A tryptophan on a β-strand, with acidic and small polar residues nearby, marks the site considered here on the MIB/HERC2 domain of the Caenorhabditis elegans E3 ubiquitin-protein ligase hecd-1.

The target sequence: RSRGSYKISESKSKVVRGKDWRWEDQDGGEGKFGRITSPPESGWVDVTWDNGNANSYRFGANGNFDIERVTST

The starting binder, a 120-residue nanobody: QVQLQESGGGLVQPGGSLRLSCAASGFTVSDDNMSWVRQAPGEGREWVSSINFFGGRTYYADSVKGRFTIARDNVKNTLYLLMDSLKSDDTAVYYCARQDIESDRPSISWGQGTQVTVSS

Backbone model:
Amino acid sequence: RSRGSYKISESKSKVVRGKDWRWEDQDGGEGKFGRITSPPESGWVDVTWDNGNANSYRFGANGNFDIERVTST
Amino acid sequence: QVQLQESGGGLVQPGGSLRLSCAASGFTVSDDNMSWVRQAPGEGREWVSSINFFGGRTYYADSVKGRFTIARDNVKNTLYLLMDSLKSDDTAVYYCARQDIESDRPSISWGQGTQVTVSS
């Protein structure tokens, strides 16, 4: 796979709130799912949550993770 | 010191239009994620629209898609919500919200809100 470049397939990754979440109930609550909808930009990604809310969240910015990817089984 | 002040609300007939403004100070609106959230009497807060700091990508709740437009004016440091084809269900206090992207301990900053009433 390509290295060091954004791929469109990394958009739409399933996520839940991560260890550094500080955004109240924008996700609909702990354990609710969303999907990444943008490439990473300065350690931030856009997410659309299953409840319909959309915003940008830290995915590595300053070492912080507002979201974490959910691995498929 | 971050401050957000909404204005432009009022009473309007169904099918009417309003433009809400959110004047910001203490930060630059294009540098942060900005959103509009509304709260009708007796209801929880409902997210309406967001505009992101990178690329200015916009998102809308299904209930307002096609009728509302979020925009910003970097010269005036102001966030806008252009509301067309208003319905009685749009009656609410509208808040602007700022998601700080620069802090290592970010939080949401809220304005005091502006009332929109859609009534015949």
């Amino acid at each position: 796979r390509s290295r060091g470049s954004y791929k469109i397939s990394e958009s739409k990754s399933k996520v839940v709130r991560g260890k550094d979440w500080r955004w109240e109930d924008q996700d609909g609550g702990e354990g609710k799912f969303g999907r990444i909808t943008s490439p990473p930009e300065s350690g931030w990604v856009d997410v659309t949550w299953d409840n319909g809310n959309a915003n940008s969240y830290r995915f590595g910015a300053n070492g912080n993770f507002d979201i974490e990817r959910v691995t498929s089984t | 010191q971050v401050q957000l002040q909404e204005s432009g609300g009022g009473l309007v007939q169904p099918g009417g239009s309003l433009r809400l403004s959110c004047a910001a100070s203490g930060f630059t609106v294009s540098d942060d994620n900005m959103s509009w959230v509304r709260q009708a009497p007796g209801e929880g807060r409902e997210w309406v629209s967001s505009i992101n700091f990178f690329g200015g990508r916009t998102y809308y709740a299904d209930s307002v898609k096609g009728r509302f437009t979020i925009a910003r004016d970097n010269v005036k440091n102001t966030l806008y919500l252009l509301m067309d084809s208003l319905k009685s269900d749009d009656t609410a206090v509208y808040y602007c919200a700022r998601q700080d992207i620069e802090s290592d301990r970010p939080s949401i900053s809220w304005g005091q809100g502006t009332q929109v009433t859609v009534s015949s």

All structures and outcomes here come from computed predictions of the interface, not from measurements. Residues are numbered sequentially along each chain, without an antibody scheme. Each step mutates the template, meaning the best design so far. The first template is the starting nanobody, which cannot be placed on the target with confidence.

What happens when N52Y and F54D in CDR2 are combined with I101V in CDR3?

Computed binding goes down, and the template stays. CDR2 gains a ring at one position and trades a ring for a negative charge at another, while CDR3 loses a methylene group. Neither design has a reliable pose, and the loss cannot be assigned to any one mutation.

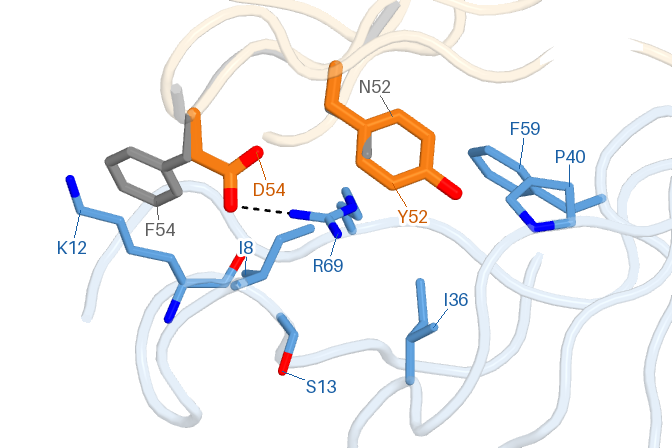
N52Y and F54D are shown with the old binder laid onto the new pose, old side chains in gray, new ones in orange, and target residues including K12, I36 and F59 in blue. Dashes in these pictures mark polar contacts in a single prediction; a bond that most other predictions lack is treated as absent in the text.

How does the nanobody respond to S103E in CDR3?

It is predicted to bind worse, so serine stays. Glutamate adds length and a negative charge, but the placement is too uncertain to show why that hurts.

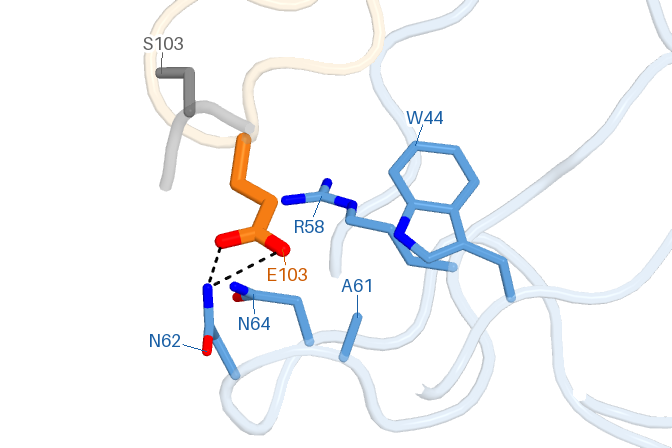
S103E is shown with target residues W44, R58, A61, N62 and N64.

Does N33Q in CDR1 change the prediction?

Computed binding is about the same, and the mutation is not kept. Glutamine carries the same amide one carbon farther out, and the nanobody still lacks a dependable pose.

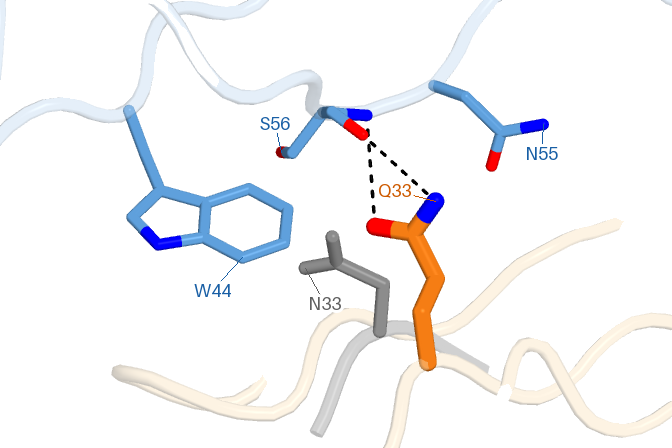
N33Q is shown with target residues W44, N55 and S56.

What follows from F54S in CDR2 together with I101M and S107I in CDR3?

The combination is computed to be unfavorable and is dropped. It removes an aromatic ring, swaps a branched side chain for a flexible one and makes a polar position hydrophobic. No trustworthy contacts are available to separate these effects.

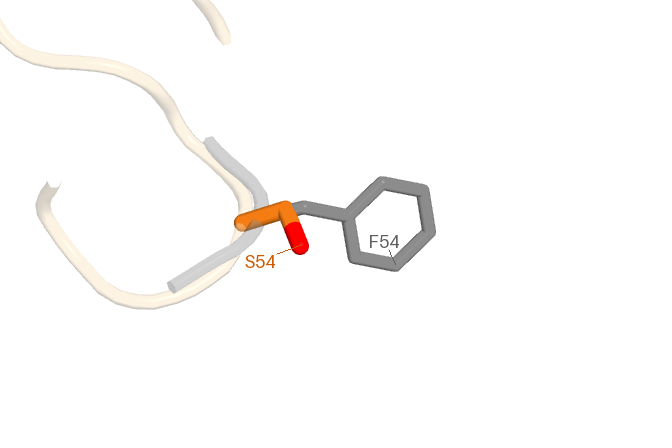
F54S is shown with the old binder laid onto the new pose and no target residue near enough to draw.

How does S50Y in CDR2 fare?

This variant is expected to be a weaker binder, so the template keeps S50. Tyrosine retains a hydroxyl but mounts it on a large ring. Crowding is conceivable, though the uncertain poses cannot confirm it.

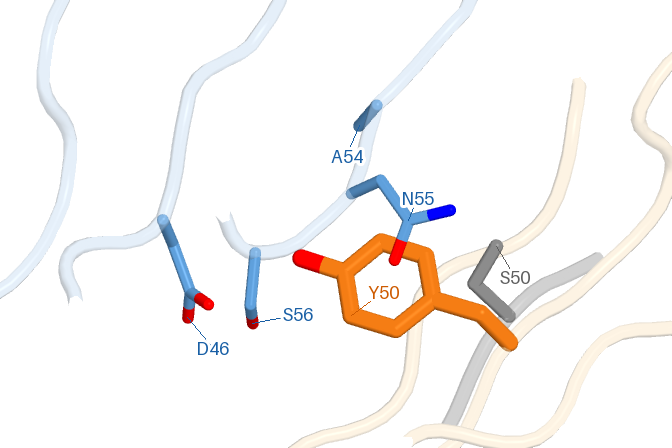
S50Y is shown with target residues D46, A54, N55 and S56.

What does Q99T do in CDR3?

Computed binding goes down, and glutamine is retained. Threonine is shorter and branched, so it may fail to reach partners available to the longer amide. That remains an inference, since neither design docks convincingly.

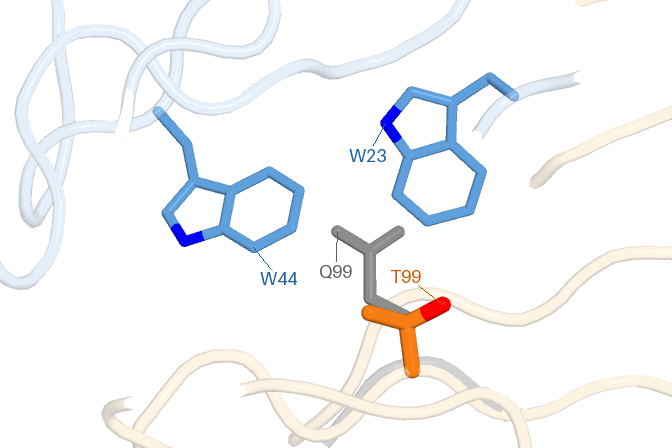
Q99T is shown with target residues W23 and W44, the old binder laid onto the new pose.

What is the effect of enlarging a CDR2 ring with F54W?

The variant is predicted to bind worse and is set aside. Aromatic character alone seems insufficient at this position, although no reliable contacts explain the preference for phenylalanine.

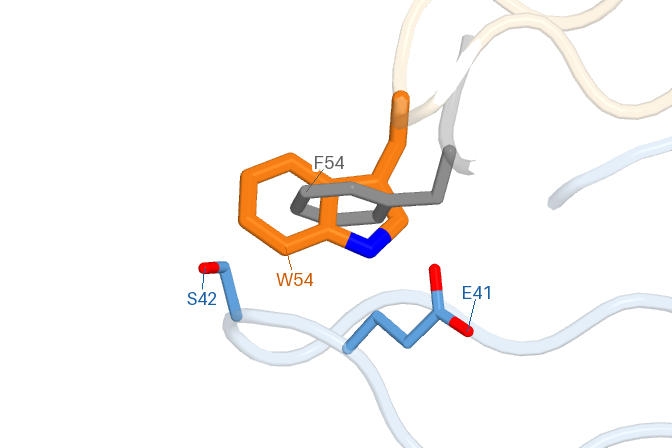
F54W is shown with target residues E41 and S42.

What happens with I101V alone?

Computed binding goes up, and this variant becomes the template. The nanobody now takes a confident pose, with its V101 resting against target W44. Valine keeps isoleucine's branched, hydrophobic character with one carbon fewer, which may fit better beside the broad indole ring. The first step also contained this mutation, so N52Y, F54D or both apparently outweigh its benefit.

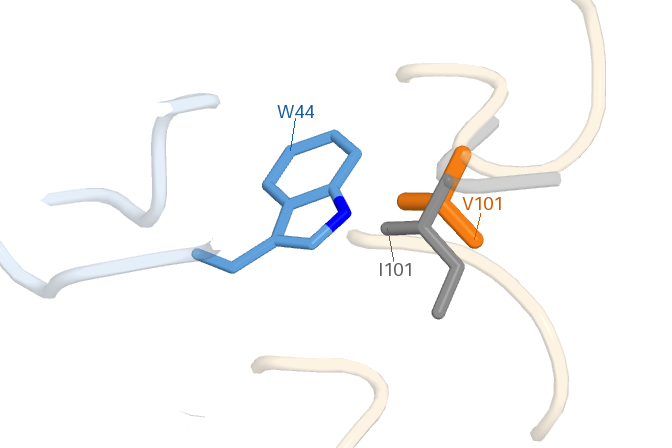
I101V is shown with target residue W44.

With V101 in place, how does S50L fare?

The mutation is computed to be favorable and is carried forward. Binder S50 makes a hydrogen bond to the backbone of target A54, whereas leucine lies against target N55. Elsewhere, binder N33 gains a hydrogen bond to target S56, and binder N52 and F54 meet target D46 and V45, respectively. Binder I108 loses its contact with target E24. The benefit may come from this wider resettling as much as from leucine itself.

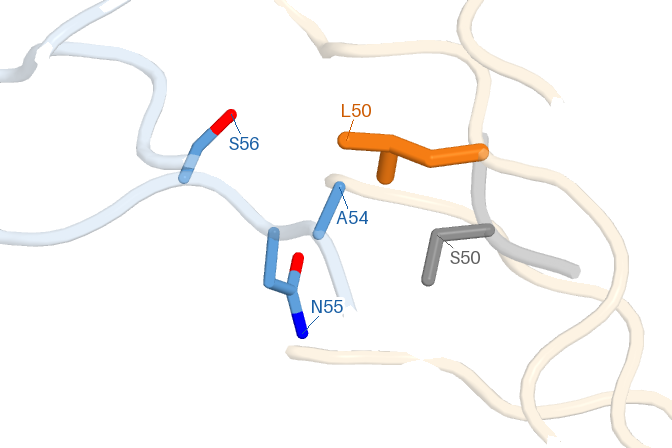
S50L is shown with target residues A54, N55 and S56.

What comes of V101I, P106N and S107D together in CDR3?

Computed binding goes down sharply, and the template is unchanged. In the template, V101 touches target W44, and S107 only grazes target W23. Binder P106 nestles against target R22, W23 and R58, and its backbone makes a hydrogen bond to R22. The variant has no dependable pose. Restoring isoleucine reverses an earlier gain, but losing proline's rigid ring or adding a charge could also contribute.

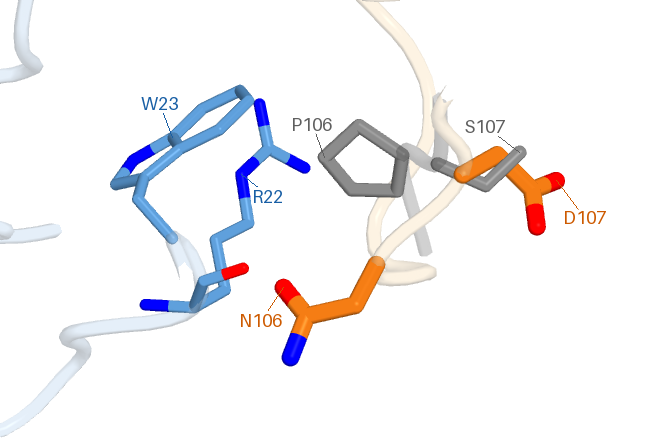
P106N and S107D are shown with target residues R22 and W23, the old binder laid onto the new pose.

How does N33P in CDR1 work alongside L50S and F53P in CDR2?

This design is expected to be a much stronger binder and becomes the template. Binder position 33 trades its hydrogen bond to target S56 for proline packing against W44 and S56. The binder's restored S50 bonds to the backbone of target A54 again while touching N55. Binder position 53 gives up its contact with target W44 and only brushes S56.

Beyond these sites, binder V101 now also reaches target W23 and R58, and binder I108 regains target E24. Binder F54 leaves target V45 and D46, and binder R57 leaves target S38. The prolines may shape the loops so that the nanobody sits better across both target tryptophans, but this step cannot credit any single mutation.

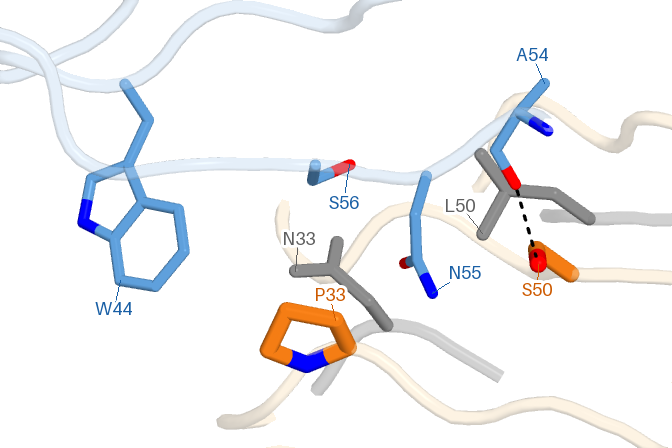
N33P and L50S are shown with target residues W44, A54, N55 and S56.

What difference does P53L make?

Predicted binding is essentially level, so proline stays. Where binder P53 skims target S56, leucine leans on target W44. Binder R45 gains a salt bridge to target D25 and binder R57 touches target S38, but binder N52 loses its hydrogen bond to target D46. These changes may offset one another.

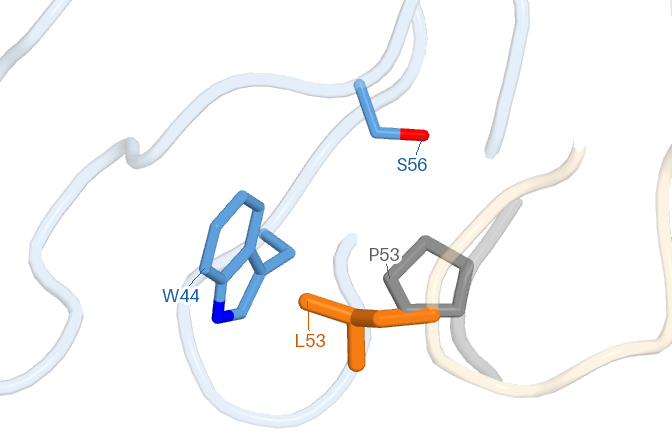
P53L is shown with target residues W44 and S56.

Where do P33N, F54R and S107D lead?

The variant is predicted to bind far worse and is discarded. In the template, P33 lies against target W44 and S56, F54 against target E41, S42 and W44, and S107 lightly against target R22 and W23. After the mutations, the pose becomes unreliable. Replacing two nonpolar neighbors of target W44 is a plausible cause, but S107D occurs in both steep declines and is never tested alone.

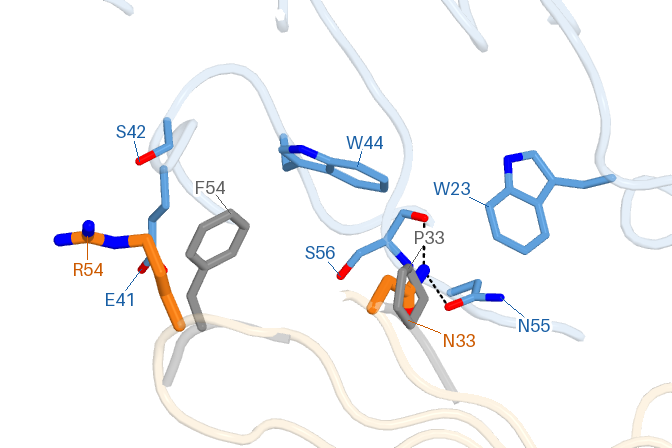
P33N and F54R are shown with target residues including E41, S42, W44 and S56.

What does S50L do on the template carrying P33 and P53?

Computed binding hardly moves, and S50 remains. Leucine replaces the hydrogen bond to target A54 with packing there, and still touches target N55. Binder R57 and Q99 gain packing against target S38 and N55, respectively. However, binder R57 loses its salt bridge to target D46, and binder F54 parts from target E41 and W44. Leucine's earlier advantage therefore seems to depend on the surrounding loops.

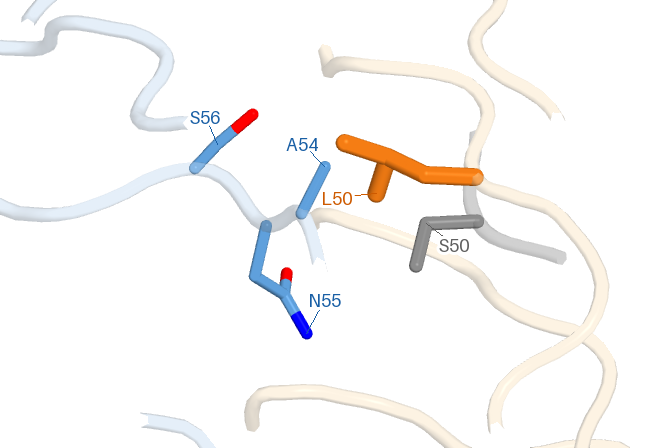
S50L is shown with target residues A54, N55 and S56.

The best design overall carries N33P, F53P and I101V. It is predicted to bind far better than the start, and its interface is modelled with moderate confidence.

Its sequence: QVQLQESGGGLVQPGGSLRLSCAASGFTVSDDPMSWVRQAPGEGREWVSSINPFGGRTYYADSVKGRFTIARDNVKNTLYLLMDSLKSDDTAVYYCARQDVESDRPSISWGQGTQVTVSS

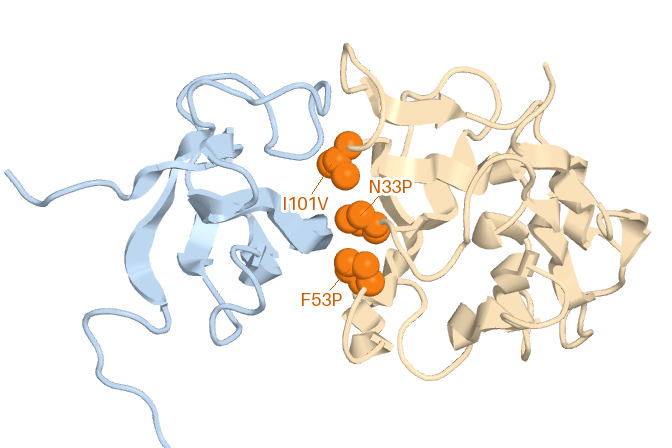
The whole final complex is shown with the target in pale blue, the binder in pale orange and the side chains that differ from the start as orange spheres.

The predictions favor compact nonpolar side chains around target W44 and W23. On the binder, valine at 101 touches both and has the clearest individual support. Proline at 33 and phenylalanine at 54 also meet target W44, while proline at 106 and isoleucine at 108 cover target W23.

Polar contacts surround this core in the favored model. Binder Q99 forms hydrogen bonds with target Q26, N55 and the S56 backbone. The target's acids meet donors and positive charges: D46 pairs with binder N52, R57 and Y59, E41 with binder R57, and E24 with framework R45 and W110. Most of these partners are never varied, so their importance is inferred.

In the best design, binder position 50 accepts serine or leucine, and 53 accepts proline or leucine. The predictions argue against isoleucine at 101 and, on the starting nanobody, against S50Y, F54W, Q99T and S103E. Polar replacements for binder F54 or P106, and aspartate at 107, also call for caution, though they are tested only in combinations.